Design rounds against a cupin type-2 domain protein from unclassified Nocardioides

Target sequence: MVSIPVKVAIAEARDNEPHLLATDVESRVLPSGRALAELWRTGALVSGPSNEPDNEAFPGPDGARLWVLTVPPDGPNTPPFHATPTVDLGFVISGSVTLDVEGAAQLELGPGDAFVQSGQSHRWLNRGTEDVVIGVVVVGVAPTSSS
Starting design, a 70-residue minibinder: SRAARIEAEFKRRLEEFFEEAFEKEWPGEEISRRLEELMDEYMALAGNDADLRARLKHAANAQISLNYGP

The predicted pose of the binder on its target:
């Protein structure tokens, strides 16, 4: 899979000075064939640069990550449903994607459409013929003792 | 501890499971079905240990996220 780097601009304070950093981030091809670019992360919402990651798969409580997910057309590799202790929110950047919420509904989203997925069992499906690109912020939440 | 050993073994089995699934290009329905079988096996080992069952579920969800994204 060939992917185009994703540009990210990060404006933040460093030593009480304004700072703007711009960089191009390469996507990593996941075992499913999907690609993921991690543009930014933080631990518990503390001012400053990205903190250490709490978990390889998703942020720990009050942490956040800014990701771009590229979903090629589905084939035999349709993902299983999953749920994480996170709030996932963002927009479809390009293409048409289906958000499939287990036990509830499927909804097709296109460019400019927003979503908020608050820890429900779900999956993203690409039933079309072109790559789908999704911009998403993933925010960690504390898991409860009951499931 | 026994609970820690069960969890560690499950995490290793999950990694091997997905490695095989993608190498052999299993259909998604087959991945889901076989994953449920693996989950059932380890949930049986966990019995009524609610904390272990929660950690096993968390491990499966984390592994799916590592392979497929959010």
């Amino acid at each position: 899979m060939v992917s185009i780097p994703v540009k990210v601009a990060i404006a933040e304070a460093r030593d009480n000075e304004p700072h703007l950093l711009a960089t191009d981030v390469e996507s990593r091809v996941l075992p499913s064939g999907r690609a993921l670019a991690e543009l930014w992360r933080t631990g518990a919402l503390v001012s400053g640069p990205s903190n250490e990651p709490d978990n390889e798969a998703f942020p720990g409580p009050d942490g956040a990550r800014l990701w771009v997910l590229t979903v090629p057309p589905d084939g035999p590799n349709t993902p299983p449903f999953h749920a994480t202790p996170t709030v996932d929110l963002g927009f479809v950047i390009s293409g048409s994607v289906t958000l499939d919420v287990e036990g509830a509904a499927q909804l097709e989203l296109g460019p400019g459409d927003a979503f908020v997925q608050s820890g429900q069992s779900h999956r993203w499906l690409n039933r079309g013929t072109e790559d789908v690109v999704i911009g998403v912020v993933v925010v960690g939440v504390a898991p409860t003792s009951s499931s | 501890s026994r609970a820690a050993r069960i969890e560690a073994e499950f995490k290793r089995r999950l990694e091997e499971f997905f490695e095989e699934a993608f190498e052999k290009e299993w259909p998604g329905e087959e991945i889901s079905r076989r994953l449920e079988e693996l989950m059932d096996e380890y949930m049986a080992l966990a019995g009524n240990d609610a904390d272990l069952r929660a950690r096993l579920k968390h491990a499966a969800n984390a592994q799916i996220s590592l392979n497929y994204g959010p």

None of these binders has been made or tested: the structures and the effects on binding are all computed predictions.

1. Round 1 sets F22T + N67M + Y68I against the parent sequence, meaning the best design so far. In the binder, F22 on helix 1 packs on the target's P31 and S32. N67 and Y68 sit on helix 3: N67 packs on P31 and makes backbone hydrogen bonds with S32, while Y68 lies on S32, P79 and P80. Can smaller or purely aliphatic side chains do these jobs?
Result: The trio is expected to be a much weaker binder, and the parent stays. The model gives no dependable placement, so new contacts cannot be read. Losing two aromatic rings beside prolines is a likely factor.

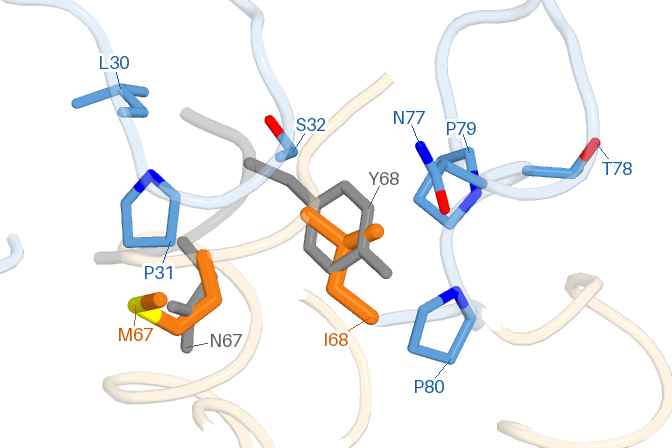
Close-up of Y68I and N67M near the target's P31, S32, P79 and P80, with the old side chains gray, the new ones orange and the target's residues blue. Only one of the repeated predictions is pictured each time, with dashes for its possible hydrogen bonds; the discussion ignores those that don't recur across predictions.

2. Next comes F22Q + S32N + H58R. Binder S32, on helix 2, only grazes the target's P80; H58, on helix 3, packs on the target's F58 and P85. What do three polar replacements do?
Result: The change is predicted to be damaging, and the parent is kept. Q22 keeps P31 but loses S32, N32 gains P80, and R58 finds no lasting partner. Contacts by G28 and L35 also vanish. Arginine's charge probably suits the apolar F58 and P85 poorly.

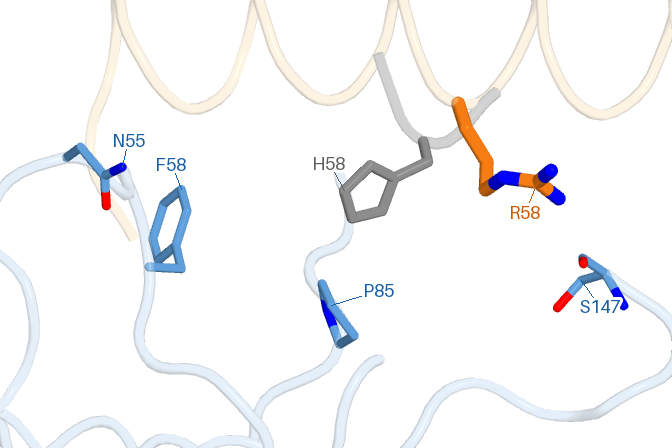
Close-up of H58R near the target's F58 and P85.

3. Round 3 is F22E + N61R + L66M. N61 packs on the target's H82 and A83 and hydrogen-bonds to the backbone of A83; L66 covers E56 and A57. Can this surface accept a new negative charge, a new positive charge and a more flexible apolar chain?
Result: Much weaker binding is expected, so nothing carries over. No trustworthy pose shows where the new side chains go. A charge at 22, where a ring met P31, is a plausible part of the problem.

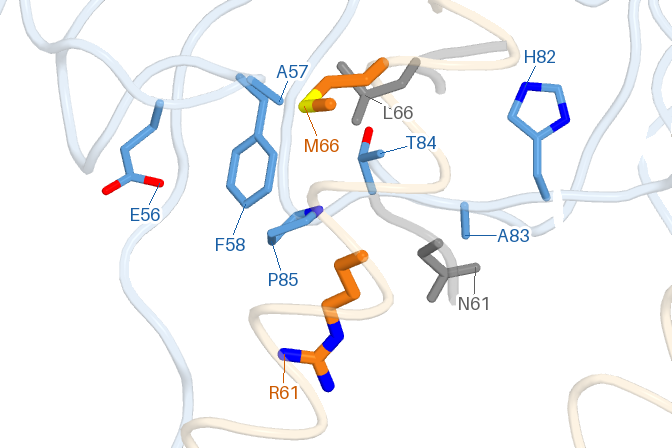
Close-up of N61R and L66M near the target's E56, A57, H82 and A83.

4. Now L35A + I64F + G69D. L35 on helix 2 packs on the target's P80, I64 on helix 3 packs on P80 and H82, and G69 in the end loop just brushes L30, L69 and H82. Does trimming one apolar residue while enlarging another balance out?
Result: This version is expected to be a weaker binder, and the parent stands. Its pose is too uncertain to compare contacts. Alanine offers less apolar surface to P80 than leucine, which may contribute.

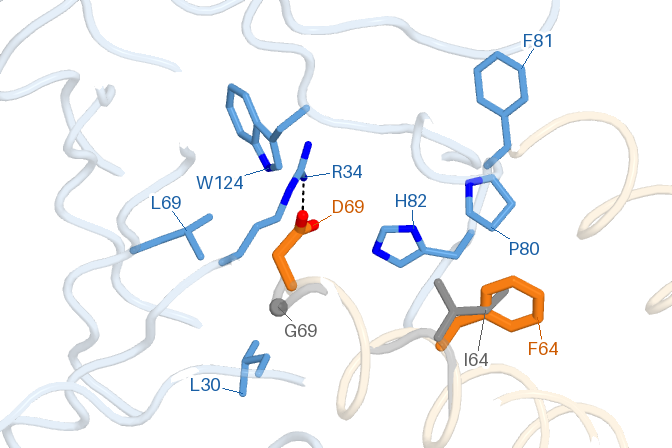
Close-up of G69D and I64F near the target's L30, L69, P80 and H82.

5. N61Y + I64Q + N67K changes three helix 3 positions, whose parent residues touch H82 and A83, P80 and H82, and P31 and S32 respectively. Would a ring, an amide and a positive charge serve here?
Result: The three together are predicted to be highly damaging; the parent is unchanged. The model does not settle on a placement. Swapping apolar isoleucine for polar glutamine beside P80 is one likely cost.

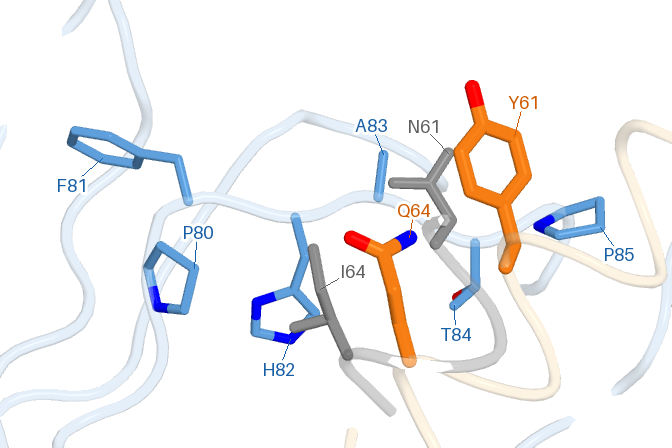
Close-up of N61Y and I64Q near the target's P80, H82 and A83.

6. E19A + D40A + Y68F pairs two changes away from the target with a subtle one: E19 and D40 have no stable target contact, while Y68 packs on S32, P79 and P80. Is the ring at 68 enough without its hydroxyl?
Result: Weaker binding is expected, and the parent remains. F68 still packs on P79 and P80 and adds H82, but loses S32; F22 gains N77. The missing polar hydroxyl may matter, though the other two changes are not ruled out.

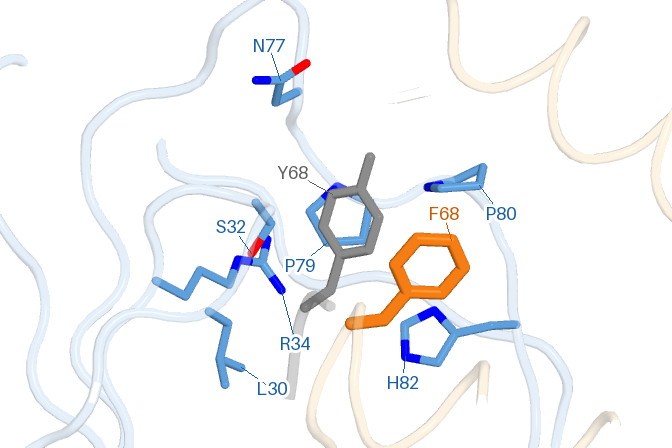
Close-up of Y68F near the target's S32, P79, P80 and H82.

7. Round 7 is E15K + S65V + N67D. E15 on helix 1 touches nothing on the target. S65 hydrogen-bonds to H82, and N67 holds P31 and S32. What happens when 65 becomes apolar and 67 becomes acidic?
Result: The combination is expected to be a stronger binder, and all three changes join the parent sequence. V65 gives up the H82 bond and packs on A57, a match of apolar with apolar that may help. D67 keeps every contact N67 had, and K15 still touches nothing. The round does not show which change matters most.

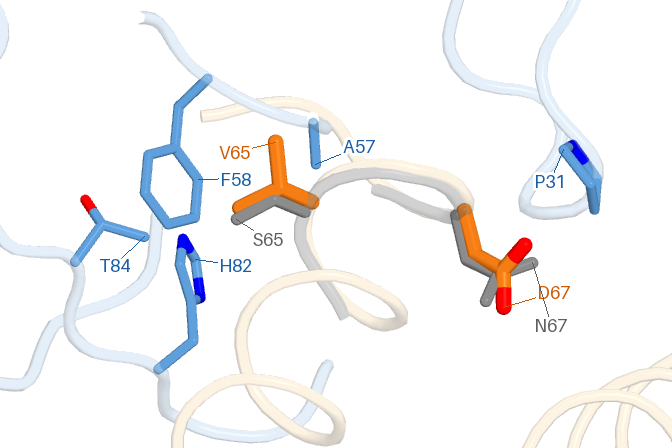
Close-up of N67D and S65V near the target's P31, A57 and H82.

8. From the new parent, N61Q + A62Y + D67F. N61 now packs on A83 and bonds to its backbone, A62 on helix 3 skims A57 and F58, and D67 holds P31 and S32. Do larger side chains gain ground?
Result: Much weaker binding is predicted, and the parent stays. Yet Q61 keeps its hydrogen bond and adds F58 and T84, Y62 packs on E56 and A57, and F67 retains D67's contacts. The contacts do not explain this loss.

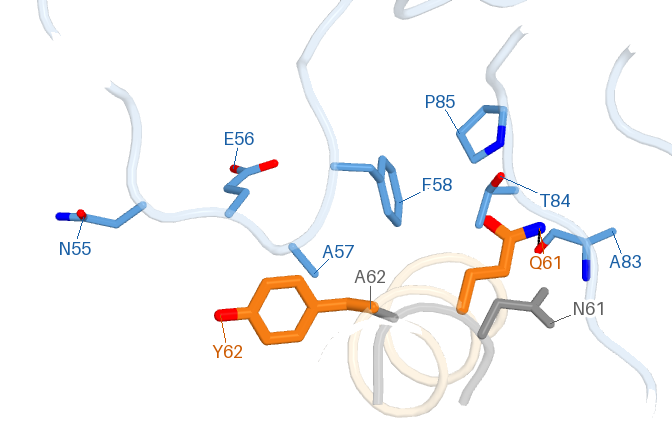
Close-up of N61Q and A62Y near the target's E56, A57, F58, A83 and T84.

9. F22H + A62Y + Y68E touches three contact positions: F22 on P31 and S32, A62 at the edge of A57 and F58, and Y68 on S32, P79 and P80. Can an acid stand in for tyrosine?
Result: The set is predicted to be severely damaging, so the parent is retained. The complex has no reliable pose. Glutamate brings a charge and no ring to the prolines, a likely handicap.

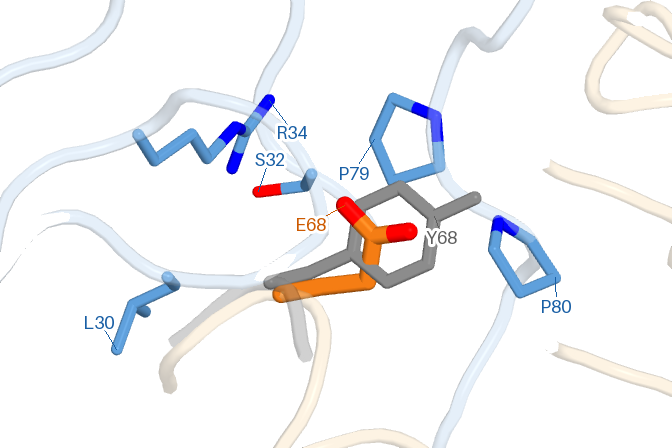
Close-up of Y68E near the target's S32, P79 and P80.

10. G28V + A62F + L66I adds bulk at two sites and reshapes a third. G28, at the start of helix 2, lightly touches N77 and T78; A62 skims A57 and F58; L66 packs on A57. Does filling space pay?
Result: It is expected to be a weaker binder, and the parent holds. V28 packs on T78, F62 on N55, A57 and F58, and I66 on E56 and A57. Contacts increase while predicted binding falls, so they offer no explanation.

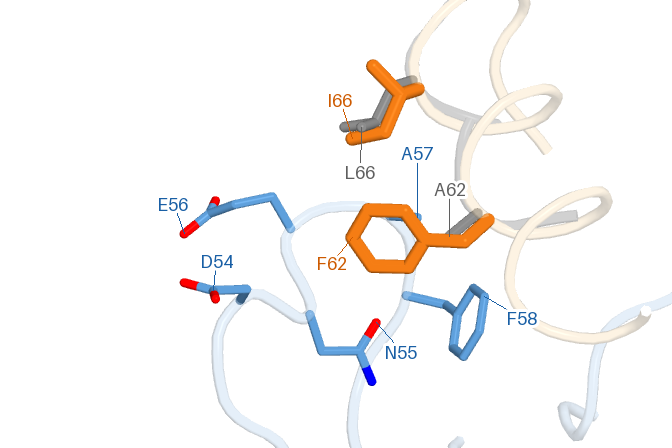
Close-up of L66I and A62F near the target's N55, E56, A57 and F58.

11. H58Y + V65T asks about two helix 3 neighbors. H58 packs on the target's F58, V65 on A57. Would adding a hydroxyl at each help?
Result: The pair is predicted to be damaging; neither change is kept. Y58 gains a hydrogen bond to N55 and packs on F58 and P85, while T65 stays on A57. Threonine's polarity beside apolar A57 may count against it, but the two effects are not separated.

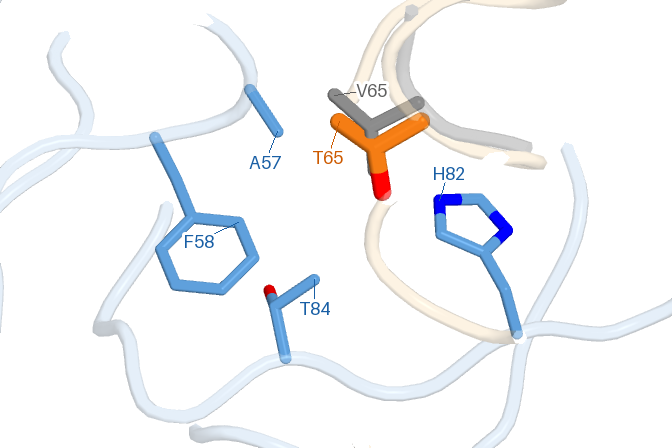
Close-up of V65T near the target's A57.

12. N61D + I64F + Y68Q alters three contact residues: N61 on A83, I64 on P80 and H82, and Y68 on S32, P79 and P80. Can new contacts make up for what is replaced?
Result: Much weaker binding is expected, and the parent stays. D61 loses A83 and packs on F58. F64 adds F81. Q68 keeps S32 and gains a backbone hydrogen bond to R34, but leaves both prolines, probably because it lacks the ring.

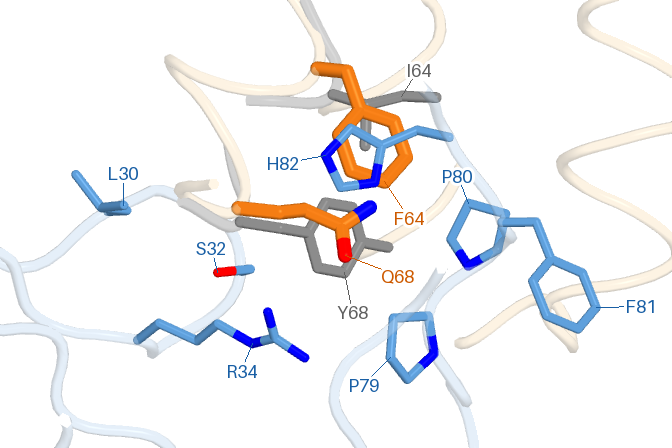
Close-up of Y68Q and I64F near the target's S32, R34, P79, P80, F81 and H82.

13. L66A + G69A brings two positions to alanine, one by shrinking and one by growing. L66 packs on A57; G69 brushes L30, L69 and H82. Is a small apolar side chain enough at both?
Result: The double change is expected to be a weaker binder, so the parent carries on. A66 only grazes L30, P31 and A57, while A69 now packs on L69. Lost apolar bulk at 66 is the likelier cause.

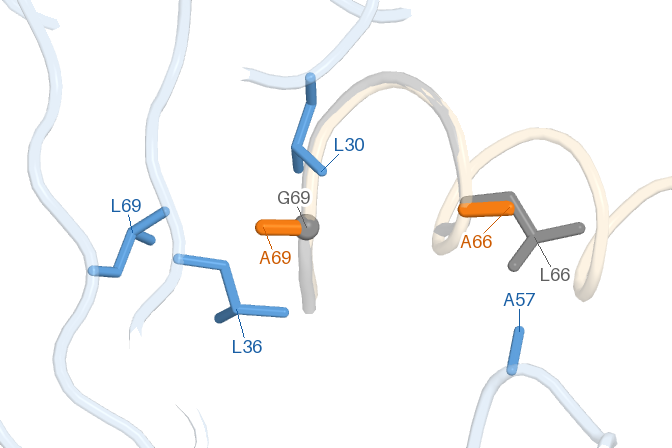
Close-up of G69A and L66A near the target's L30, A57 and L69.

14. S32G + P70K reaches the binder's last residue. Binder S32 barely meets P80; P70 packs on W67 and L69 and makes a backbone hydrogen bond to W124. What does a long, positive side chain do there?
Result: The pair is predicted to be tolerated, with binding about level, and the parent is not replaced. K70 forms a salt bridge with D88, a hydrogen bond to T84 and a backbone hydrogen bond to H82, and still packs on W67. Opposite charges suit each other, but losing L69 and W124 may offset the gain.

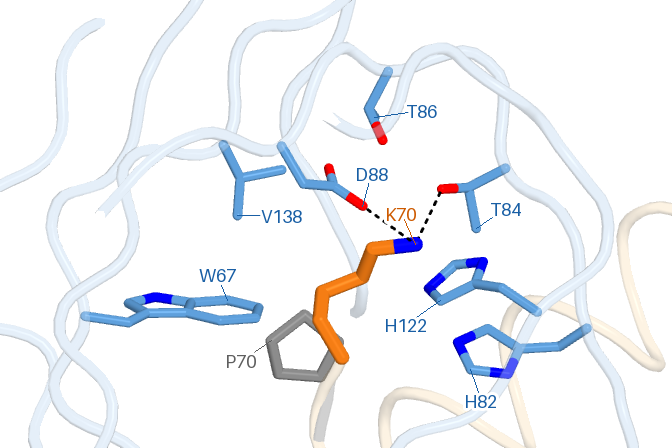
Close-up of P70K near the target's W67, H82, T84 and D88.

15. N61H + I64Y + Y68Q revisits the sites touching A83, P80 with H82, and S32 with P79 and P80. Could a ring at 64 make up for the one removed at 68?
Result: Much weaker binding is predicted, and the parent remains. No dependable pose emerges. Glutamine's lack of an aromatic face for the prolines is again a plausible contributor.

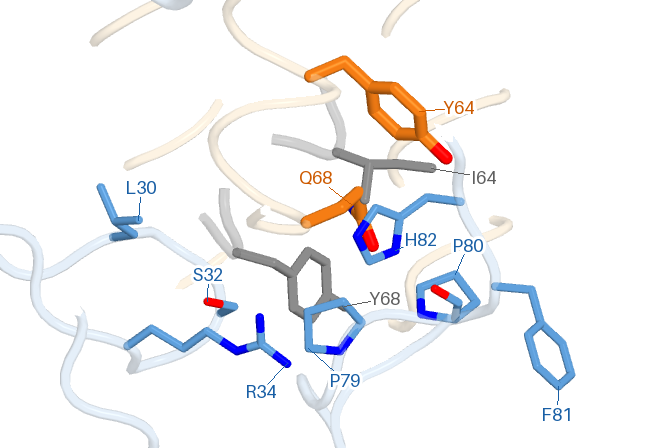
Close-up of Y68Q and I64Y near the target's S32, P79, P80 and H82.

16. I64H + L66I keeps to helix 3, where I64 packs on P80 and H82 and L66 on A57. Is a polar ring at 64 a fair exchange?
Result: The change is expected to be a far weaker binder; the parent is untouched. H64 keeps both contacts and even hydrogen-bonds to H82, I66 stays on A57, and V65 adds W67. Histidine's polarity beside P80 may be costly, though the contacts themselves show no loss.

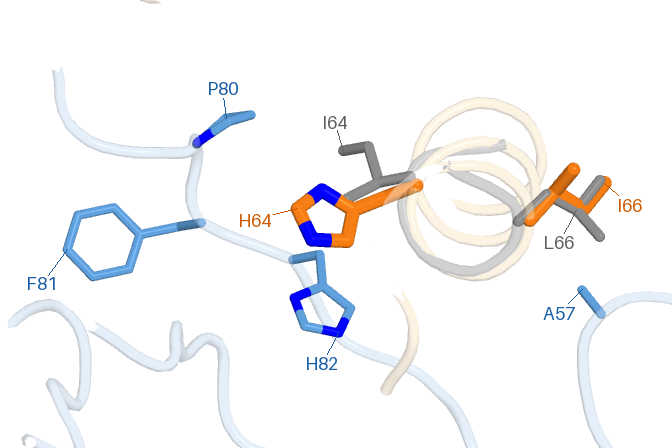
Close-up of I64H and L66I near the target's A57, P80 and H82.

17. F22L + A62V + Y68A removes two rings and adds a little bulk. F22 covers P31 and S32, A62 skims A57 and F58, and Y68 covers S32, P79 and P80. Is apolar character alone sufficient?
Result: Much weaker binding is expected, and the parent stays. L22 keeps only P31 and A68 only P79, although V62 packs on A57 and F58. The smaller side chains at 22 and 68 probably cover too little.

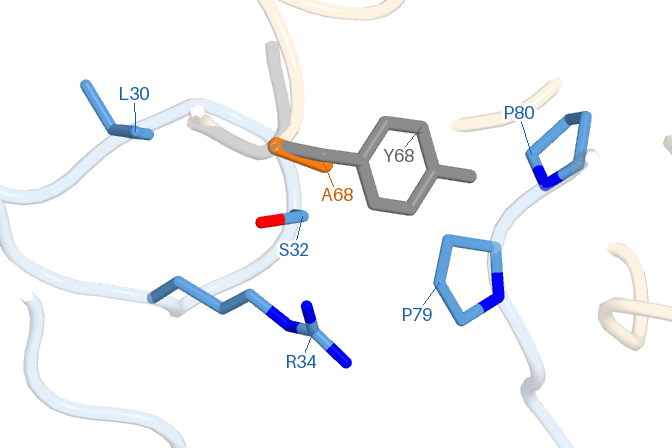
Close-up of Y68A near the target's S32, P79 and P80.

18. F17L + E25D changes two residues with no stable target contact: F17 on helix 1 and E25 in the loop after it. Does shortening the acid by one carbon matter?
Result: The pair is predicted to be advantageous, and both changes join the parent sequence. D25 packs on P76 and hydrogen-bonds to N77, I31 packs on N77 and P80, and Y68 reaches R34. The shorter acid may fit better by P76 and N77, but F17L, still without target contact, could also contribute.

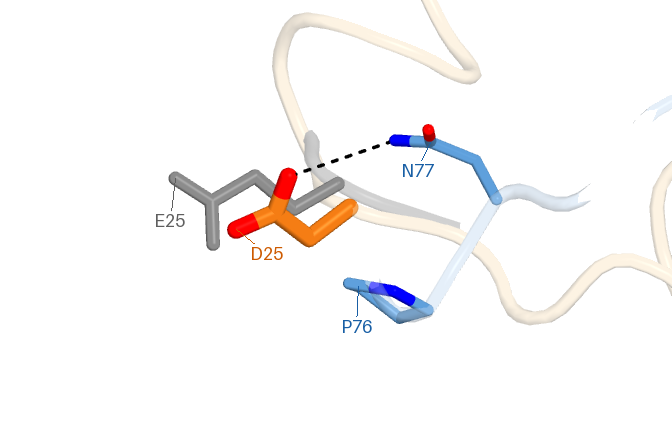
Close-up of E25D near the target's P76 and N77.

The best design overall is this last parent, carrying E15K + F17L + E25D + S65V + N67D. It is expected to be a much stronger binder than the starting design.

Final design: SRAARIEAEFKRRLKELFEEAFEKDWPGEEISRRLEELMDEYMALAGNDADLRARLKHAANAQIVLDYGP

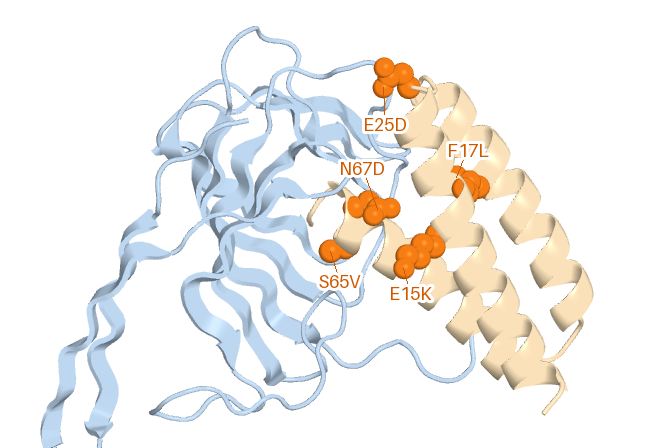
The whole final complex, target pale blue and binder pale orange, with the side chains that differ from the start as orange spheres.

What does this target want from a binder? The predictions favor aromatic residues at binder positions 22 and 68, facing the target's P31 and S32 and its P79 and P80. Every replacement tried at either site falls in a weaker design, including phenylalanine at 68, so tyrosine's hydroxyl may count too. They favor asparagine at 61, bonding to the backbone of A83, and isoleucine at 64, against P80 and H82. Leucine suits 66 and probably 35, valine suits 65 near A57, and histidine is preferred to arginine or tyrosine at 58. Aspartate looks suitable at 67 and at 25, though each arrived with other changes. Position 70 is more forgiving: proline and lysine come out about level.

The predictions advise against enlarging A62, which appears only in weaker designs even when it gains contacts, and give no support for replacing G28 or G69. Most losing changes were tested in company, so these are leanings rather than proofs. More contacts alone do not promise stronger predicted binding.